# Reshaping an antibody Fv against a GHMP kinase C-terminal domain-containing protein

The target is a GHMP kinase C-terminal domain-containing protein from Bacillota, and the sequence used may be just one of its domains. The site spans a helix and neighbouring strands.

Target sequence: METKHSIEIAAAITLPHHKVPGSGTAFIIEANNEEEQYKLMQDVAKAIKADVVKLSNGIFILIR

Starting Fv: VH: EVHLLESGGNLVQPGGSLRLSCAASGFTFDDYYMSWVRQAPGKGLEWVSGVDGQVPYRDYADAVKGRFTITRDNSKNTLYLQMNSLRAEDTAIYYCAKGNFLKGRMTADSWGQGTLVTVSS VL: DIQMTQSPSSLSASVGDRVTITCQASQDIERRLAWYQQKPGKAPELRIYDATSLYTGVPSRFSGSGSGTDFTFTISSLQPEDIATYYCQQSFADPPTFGPGTKVDIK

In silico complex, binder last:
Amino acid sequence: METKHSIEIAAAITLPHHKVPGSGTAFIIEANNEEEQYKLMQDVAKAIKADVVKLSNGIFILIR
Amino acid sequence: EVHLLESGGNLVQPGGSLRLSCAASGFTFDDYYMSWVRQAPGKGLEWVSGVDGQVPYRDYADAVKGRFTITRDNSKNTLYLQMNSLRAEDTAIYYCAKGNFLKGRMTADSWGQGTLVTVSS
Amino acid sequence: DIQMTQSPSSLSASVGDRVTITCQASQDIERRLAWYQQKPGKAPELRIYDATSLYTGVPSRFSGSGSGTDFTFTISSLQPEDIATYYCQQSFADPPTFGPGTKVDIK
């Protein structure tokens, strides 16, 4: 039996200097600092059982 | 009582590979960020890599990206460091370190005794 | 990366002396600073976290102060068992970085 999984970006966790246009279906969550960003990433990733990718500019992308 | 015990350090030639292990006990392993910190002979401390206990996130120092892979097996309370394409500058004592978010995410409140990696032709 | 410096690189003092070590960060790190003690041939041990907080079981002769870019670690009355190298470490931004260390000896 084959099971197909679609991959989507469910959320992005950013810092104040990140300029992310607010379009599409992903939640954009802005943290005030890196410590808060990490904690928010943990909370959301656990809640939606997402994989986590940190982009080269420091944004966390949560993928389900 | 928290215990961290590293193993796997050895003498290897440049370009070689090693796998380090750190056996952990005395705490709920899954709850804590774990990292490797190294110390070259006669030198200071350098963070190498870390991995989250609850979500699939890990990070690496620039000097080791693409060559080292950190993993953990929460069912065995064990942290690993796979080291490939080893260089002379990787020669160091490698410490396993336990993080604690209450003291700063990357603050290491417990350390193992270290395991020596020597990369020499 | 945030660069950490320490001063002095080494010092010698008598038992009972007050010892002061400084640490400077290349940018504002708030209070996200730890101090570690590494005795000869041993692994580092946490002494101070969040710049000023004493880790559990650490003798009260140890203290830390500062915020922003300038930090101080103090041993109020040096004991023979305090012979070690002391490292500061920032945990404000990834990667965490350490100072180069301060070696403390007894005269």
């Amino acid at each position: 039996m084959e099971t197909k999984h679609s991959i989507e970006i469910a959320a992005a966790i950013t810092l104040p200097h990140h300029k992310v246009p607010g379009s599409g279906t992903a939640f954009i969550i802005e943290a005030n600092n890196e410590e808060e960003q990490y904690k928010l990433m943990q909370d959301v990733a656990k809640a939606i059982k997402a994989d986590v990718v940190k982009l080269s500019n420091g944004i966390f992308i949560l993928i389900r | 009582e928290v215990h961290l015990l590293e193993s796997g350090g050895n003498l290897v030639q440049p370009g070689g590979s090693l796998r380090l292990s750190c056996a952990a006990s005395g705490f709920t392993f899954d709850d804590y960020y774990m990292s490797w910190v190294r110390q070259a002979p006669g030198k200071g401390l350098e963070w190498v890599s870390g991995v989250d206990g609850q979500v699939p996130y890990r990070d690496y120092a620039d000097a080791v990206k693409g060559r080292f892979t950190i993993t953990r097996d929460n069912s065995k309370n064990t942290l690993y460091l796979q080291m490939n394409s080893l260089r002379a500058e990787d020669t160091a004592i490698y410490y396993c370190a336990k993080g604690n978010f209450l003291k700063g995410r990357m603050t290491a409140d417990s350390w193992g005794q270290g395991t020596l990696v020597t990369v020499s032709s | 990366d945030i660069q950490m410096t320490q001063s002095p690189s080494s010092l010698s003092a008598s038992v009972g002396d007050r010892v002061t070590i400084t640490c400077q960060a290349s940018q504002d790190i708030e209070r996200r600073l730890a101090w570690y003690q590494q005795k000869p041939g041993k692994a580092p041990e946490l002494r101070i976290y969040d710049a000023t907080s004493l880790y559990t079981g650490v003798p009260s002769r140890f203290s830390g102060s500062g915020s922003g870019t300038d930090f101080t670690f103090t041993i109020s009355s040096l004991q023979p068992e305090d012979i070690a190298t002391y490292y500061c470490q920032q945990s404000f931004a990834d990667p965490p970085t350490f100072g180069p260390g301060t070696k403390v000896d007894i005269k």

All structures and binding outcomes here are computed, and none is measured in the lab. Numbering is sequential along each chain. Binder residues are marked VH or VL, and unmarked residues belong to the target.

At the outset, VH CDR-H2 lies against the helix from Tyr38 to Lys46 and reaches Val52, Lys54 and Phe60 on the strands, while VL meets Glu34, Glu35 and Lys54. Each trial modifies the current lead, the best design so far, and is compared with it.

## Trial 1: VH V55L and Y57G

Problem: Is the VH V55L, Y57G variant predicted to bind less well than the current lead?

Solution: Yes, less well, so both substitutions are dropped. In CDR-H2, VH Val55 packs against Met41, Gln42, Ala45 and Lys46, while VH Tyr57 covers Tyr38, Met41, Val52, Lys54 and Phe60. The variant cannot be placed reliably. Stripping the ring from a largely hydrophobic patch is a plausible cause, although the bulkier leucine may contribute.

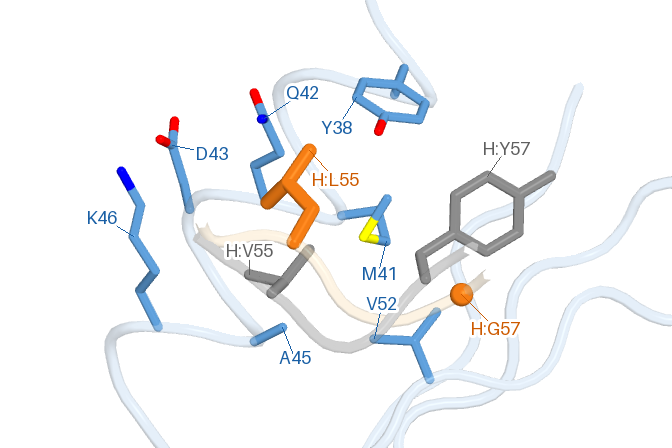
VH V55L and Y57G laid onto the earlier pose near Tyr38, Met41 and Val52, with old side chains gray, new ones orange and target residues blue. Each close-up shows one of several predicted models, with close polar atoms joined by dashes; the discussion ignores those that don't recur across predictions.

## Trial 2: VL F92Y

Problem: With VL F92Y, would the modelled complex be more or less stable?

Solution: About equally stable, and the current lead stays. VL Phe92 in CDR-L3 only grazes Glu34, as does the tyrosine. The added hydroxyl appears to find no partner in this pose.

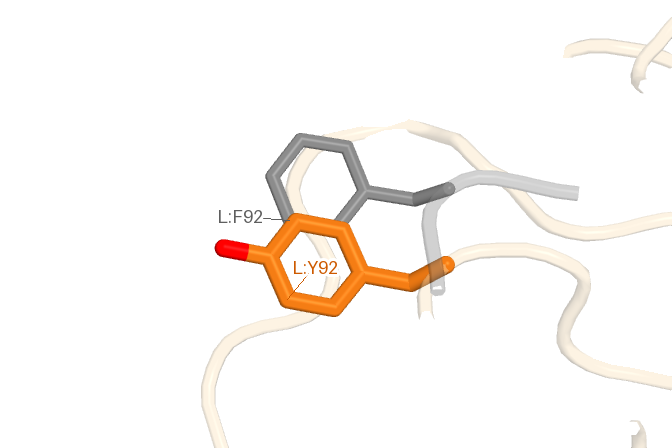
VL F92Y, with no target residue near enough to be drawn.

## Trial 3: VH Y57W and VL E30Y

Problem: Do VH Y57W and VL E30Y strengthen the predicted hold on the target?

Solution: No, it gets weaker, and the pair is set aside. VL Glu30 in CDR-L1 has no consistent contact to lose, whereas VH Tyr57 sits among Tyr38, Val52 and Phe60. No dependable pose emerges. The larger tryptophan ring is the likelier culprit, though this trial cannot separate the two.

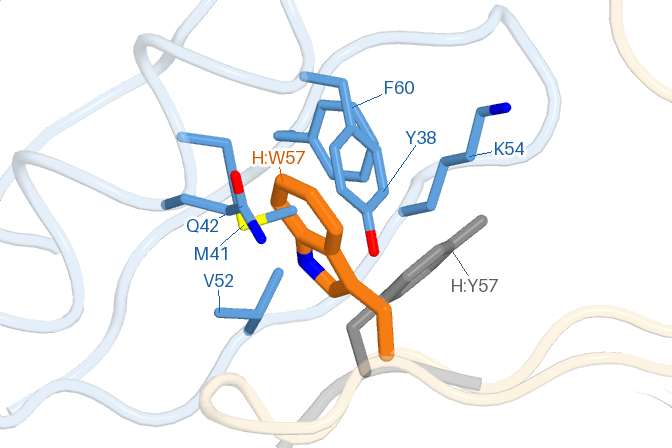
VH Y57W laid onto the earlier pose beside Tyr38, Val52, Lys54 and Phe60.

## Trial 4: VH G104A and VL R32S

Problem: Do VH G104A and VL R32S make this a better binder in the prediction?

Solution: Yes, and the variant becomes the current lead. VL Arg32 in CDR-L1 rests against Glu35, whereas the small serine hydrogen-bonds to Glu34. In CDR-H3, alanine brushes Glu35, where VH Gly104 has no lasting contact.

The pose also shifts. VH Gln54 gains a hydrogen bond to Lys46, VH Pro56 pairs backbone to backbone with Val52, and VH Lys103 meets Glu35. VL Asp94 gives up its salt bridge with Lys54 and its backbone hydrogen bond to Glu34, but escapes that glutamate's like charge. The gain may come from this reseating, and neither substitution can claim it alone.

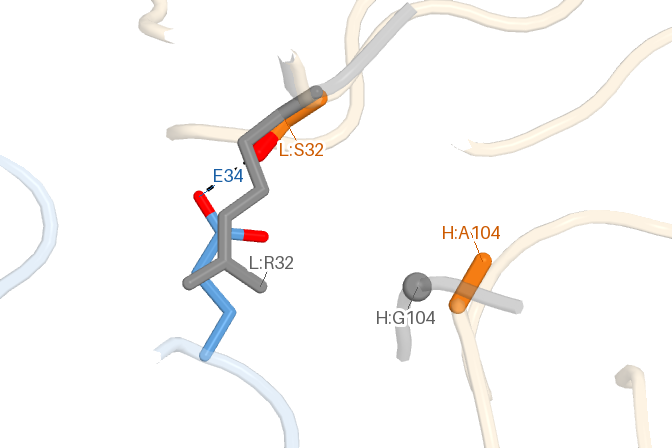
VL R32S and VH G104A with Glu34, the old binder laid onto the new pose.

## Trial 5: VH Y33L and VL E30M

Problem: If VH Y33L and VL E30M were made, would predicted binding suffer?

Solution: Yes, it would, so neither is kept. VL Glu30 now hydrogen-bonds to His17 but lies near the like-charged Glu34. Methionine keeps the packing against His17 while losing both bond and charge. In CDR-H1, leucine only skims Tyr38, as VH Tyr33 does. However, VH Arg105 loses a hydrogen bond to Gln42 and VH Met106 leaves Tyr38, so the tyrosine may help support CDR-H3.

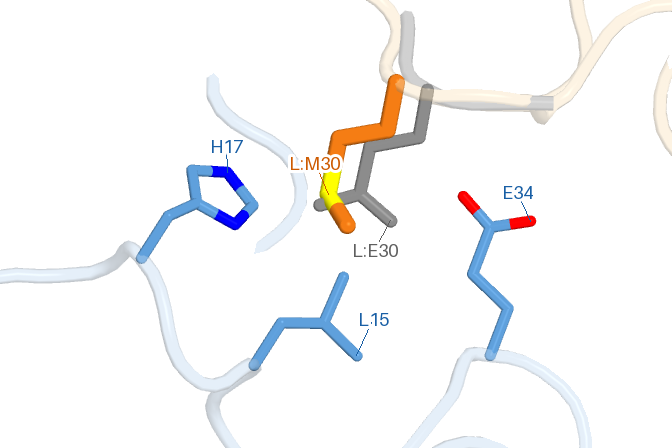
VL E30M beside Leu15, His17 and Glu34.

## Trial 6: VL F92Y and A93G

Problem: Is the VL F92Y, A93G variant expected to bind less well than the current lead?

Solution: No, it is expected to bind better, and it takes over as the current lead. VL Phe92 now packs against His17 and Asn57, with a backbone hydrogen bond to Lys54. Tyrosine keeps these, reaches Gly58, and adds hydrogen bonds to His17, His18 and the Asn57 backbone.

Glycine trades the packing of VL Ala93 on Ser56 for light contact along that loop, and VL Asp94 gains a backbone pairing with Leu55. The shifted pose seems to offer the hydroxyl partners it lacks in trial 2, though glycine's flexibility may matter too.

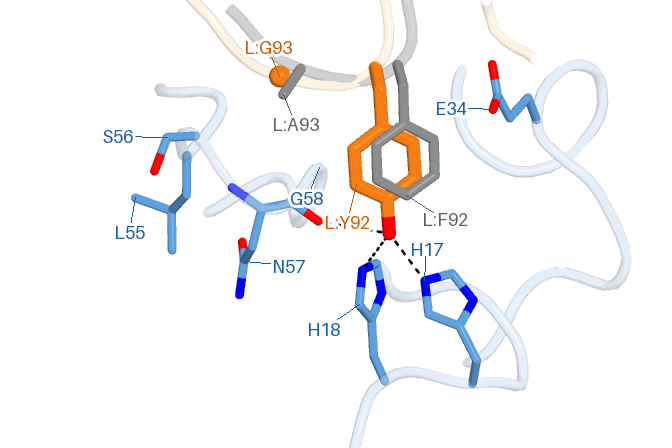
VL F92Y and A93G near His17, His18, Ser56, Asn57 and Gly58.

## Trial 7: VH Y33P

Problem: With VH Y33P, would the complex be predicted to be more or less stable?

Solution: Far less stable, and the substitution is discarded. VH Tyr33 has only marginal contact with Tyr38, yet proline leaves no trustworthy pose. Proline restricts the backbone and lacks an amide hydrogen, so the damage probably comes through the binder's own shape.

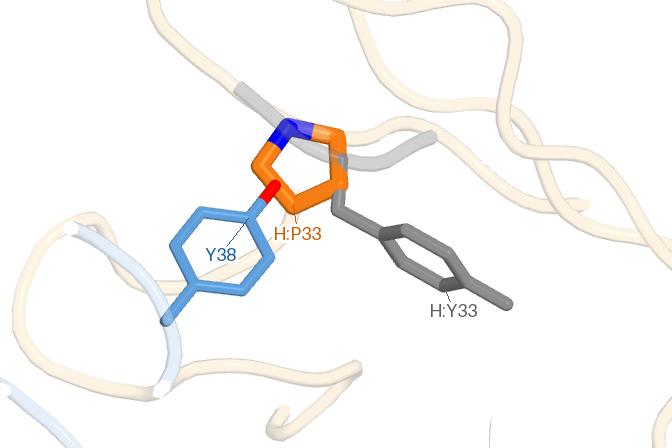
VH Y33P beside Tyr38.

## Trial 8: VL E30Y

Problem: Does VL E30Y strengthen the binder's computed grip on the target?

Solution: Yes, it does, giving a new current lead. Tyrosine forgoes the glutamate's hydrogen bond to His17 but still packs there, and it removes a negative charge near Glu34. Relief of repulsion and an aromatic partner for histidine could both help. Methionine also removes the charge in trial 5, but VH Y33L obscures its effect.

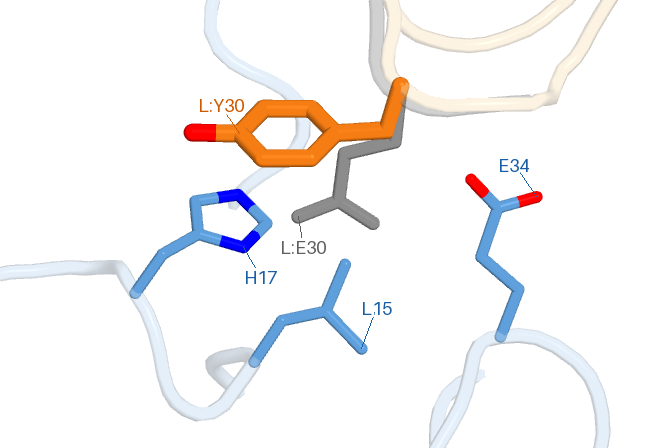
VL E30Y beside Leu15, His17 and Glu34.

## Trial 9: VH Y57W and VL S91T

Problem: Do VH Y57W and VL S91T make a better predicted binder?

Solution: No, a much worse one, and the current lead stands. Tryptophan picks up Met41 but loses the tyrosine's contact with Val52. Elsewhere in CDR-H2, packing is lost between VH Asp52 and Tyr38, VH Gln54 and Lys46, and VH Pro56 and Asp51. In CDR-L3, the backbone hydrogen bond from VL Ser91 to Lys54 disappears. The larger ring may unseat CDR-H2, but threonine's share is unresolved here.

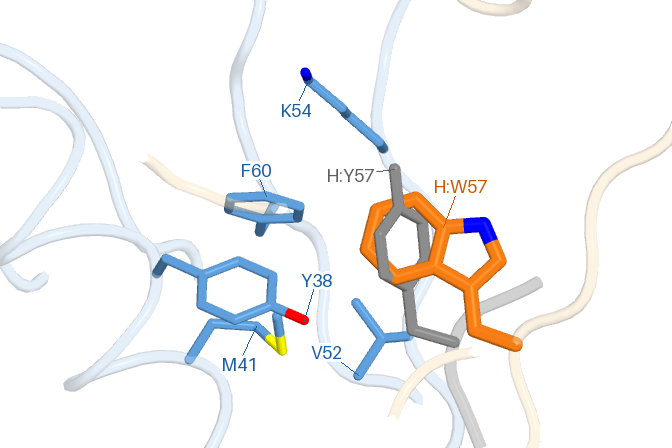
VH Y57W among Tyr38, Met41, Val52, Lys54 and Phe60.

## Trial 10: VH Q54H and VL Y92V

Problem: Would modelled binding suffer with VH Q54H and VL Y92V?

Solution: Yes, severely, so both are rejected. Histidine still touches Lys46, but lacks the hydrogen bond to it and the Gln42 contact of VH Gln54. Valine keeps the backbone bond to Lys54 and meets Leu15, yet loses the contacts of VL Tyr92 with His17, His18, Asn57 and Gly58. VH Pro56 also lets go of Asp51 and Val52. A new bond from VL Ser91 to Glu34 apparently cannot compensate.

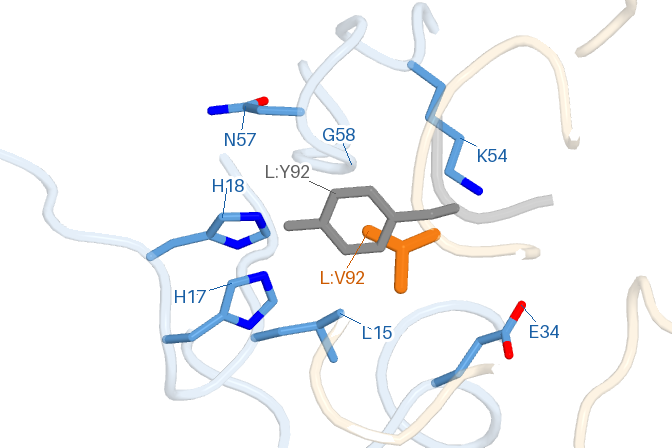
VL Y92V near Leu15, His17, His18, Lys54 and Asn57.

## Trial 11: VH Y57W

Problem: Is the VH Y57W variant predicted to bind less well than the current lead?

Solution: Yes, far less well, and tyrosine stays. Tryptophan retains Tyr38, Val52, Lys54 and Phe60 and adds Met41, but VH Pro56 loses Asp51 and VH Met106 loses Tyr38. This substitution alone is enough for a large loss, probably because the extra bulk displaces other contacts.

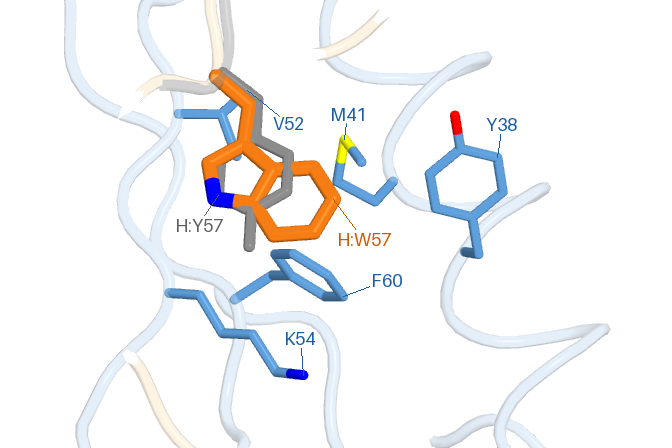
VH Y57W with Tyr38, Met41, Val52, Lys54 and Phe60.

## Trial 12: VL S91R and D94K

Problem: If VL S91R and D94K went in, would the computed complex be more or less stable?

Solution: Much less stable, so neither goes forward. Arginine preserves the serine's backbone bond to Lys54. Lysine only grazes Lys54, Leu55 and Ser56, losing the aspartate's packing on Lys54 and backbone pairing with Leu55. Long, positive side chains probably fit poorly beside the positive Lys54.

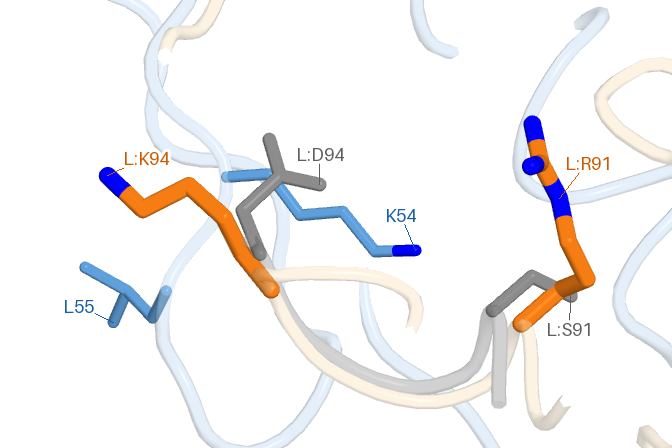
VL D94K and S91R beside Lys54 and Leu55.

## Trial 13: VH Q54F and VL Y92Q

Problem: Do VH Q54F and VL Y92Q strengthen predicted binding?

Solution: No, it becomes far weaker, and the current lead is unchanged. The variant has no reliable placement. Phenylalanine cannot make the side-chain hydrogen bond from VH Gln54 to Lys46, and glutamine lacks the ring that VL Tyr92 lays against His17 and Asn57. As in trial 10, either change could be responsible.

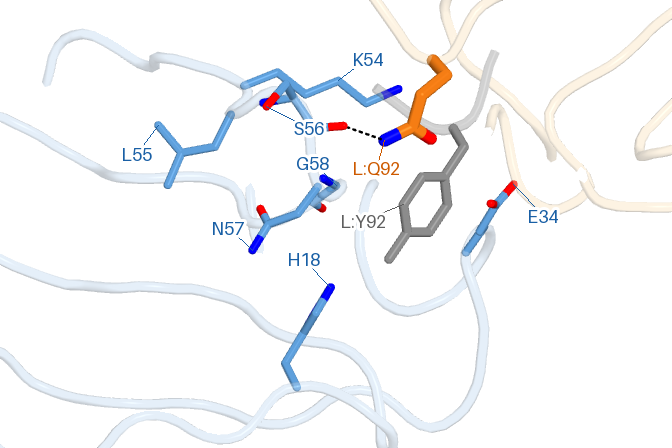
VL Y92Q near His18, Lys54, Asn57 and Gly58.

## Trial 14: VH Y33H and Y57W

Problem: Are VH Y33H and Y57W expected to make this a better binder?

Solution: No, a worse one, so both are left behind. Histidine loses the faint contact of VH Tyr33 with Tyr38, while tryptophan again adds Met41 to the contacts of VH Tyr57. The predicted loss is smaller than with VH Y57W alone, which the contacts do not explain.

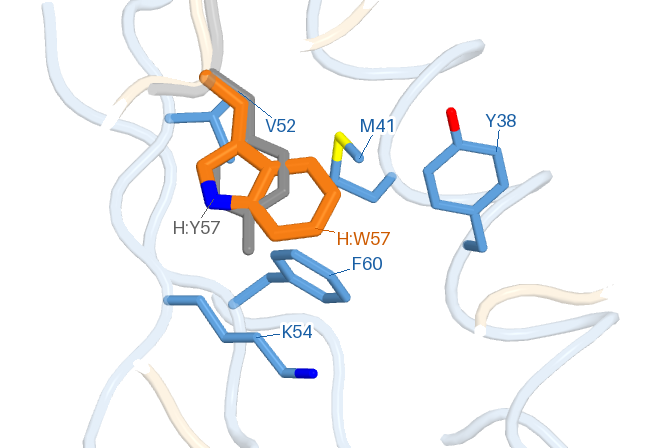
VH Y57W beside Tyr38, Met41, Val52, Lys54 and Phe60.

## Trial 15: VH Y57V

Problem: If VH Y57V were made, would predicted binding suffer?

Solution: Yes, greatly, and tyrosine is retained. The variant yields no credible pose. Valine is hydrophobic but probably too short to span Tyr38, Val52, Lys54 and Phe60. Together with the tryptophan result, this suggests a patch that is particular about size and shape.

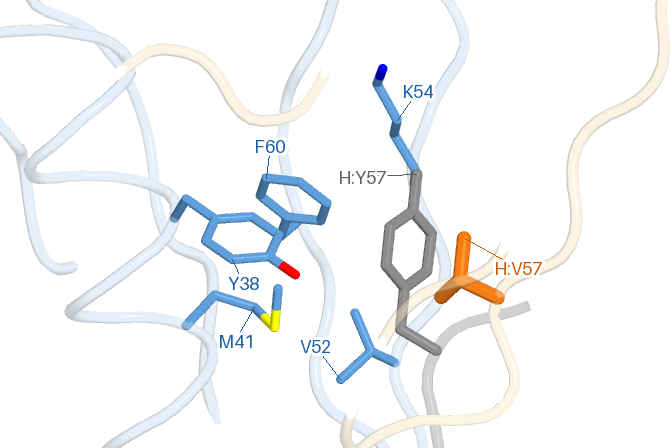
VH Y57V with Tyr38, Met41, Val52, Lys54 and Phe60.

## Trial 16: VL S91T and D94S

Problem: Is the VL S91T, D94S variant predicted to bind less well than the current lead?

Solution: No, about as well, so the current lead remains. Threonine keeps the backbone bond to Lys54 this time, and serine, like VL Asp94, packs on Lys54 and pairs with the Leu55 backbone. These positions seem to work mainly through their backbones, with no need for the negative charge.

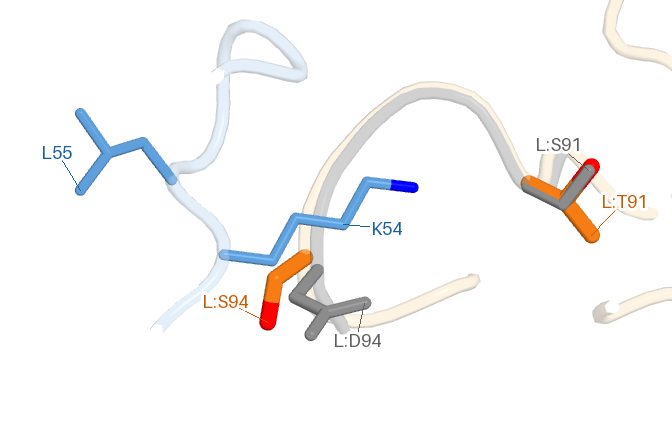
VL D94S and S91T beside Lys54 and Leu55.

## The final design

The best design comes from trial 8 and carries VH G104A with VL E30Y, R32S, F92Y and A93G. It is predicted to bind far better than the starting Fv, with a confidently modelled interface.

Final Fv: VH: EVHLLESGGNLVQPGGSLRLSCAASGFTFDDYYMSWVRQAPGKGLEWVSGVDGQVPYRDYADAVKGRFTITRDNSKNTLYLQMNSLRAEDTAIYYCAKGNFLKARMTADSWGQGTLVTVSS VL: DIQMTQSPSSLSASVGDRVTITCQASQDIYRSLAWYQQKPGKAPELRIYDATSLYTGVPSRFSGSGSGTDFTFTISSLQPEDIATYYCQQSYGDPPTFGPGTKVDIK

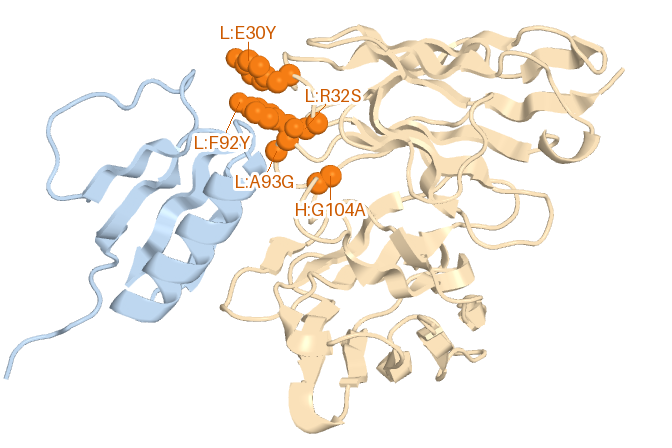
The whole final complex, with the target pale blue, the binder pale orange and side chains that differ from the start as orange spheres.

## What this target wants from a binder

On VH, the predictions favor tyrosine at position 57, covering Tyr38, Val52, Lys54 and Phe60. Around it, the favored design keeps polar VH Asp52 and Gln54 bonding to Tyr38, Gln42 and Lys46, compact VH Val55 on the helix, and VH Pro56 paired with the Val52 backbone. VH Arg105 and Met106 also pack on Tyr38.

On VL, they favor tyrosines at positions 30 and 92 against His17, the latter also bonding to His18 and Asn57. Small residues suit the rest: serine at VL 32 for Glu34, glycine at VL 93, and short polar side chains at VL 91 and 94, whose backbones bond to Lys54 and Leu55. Several of these preferences rest on paired substitutions.

The predictions argue against tryptophan or small residues at VH 57, proline at VH 33, replacing VH Gln54 and VL Tyr92 together, a negative charge at VL 30 near Glu34, and a pair of long, positive side chains beside Lys54.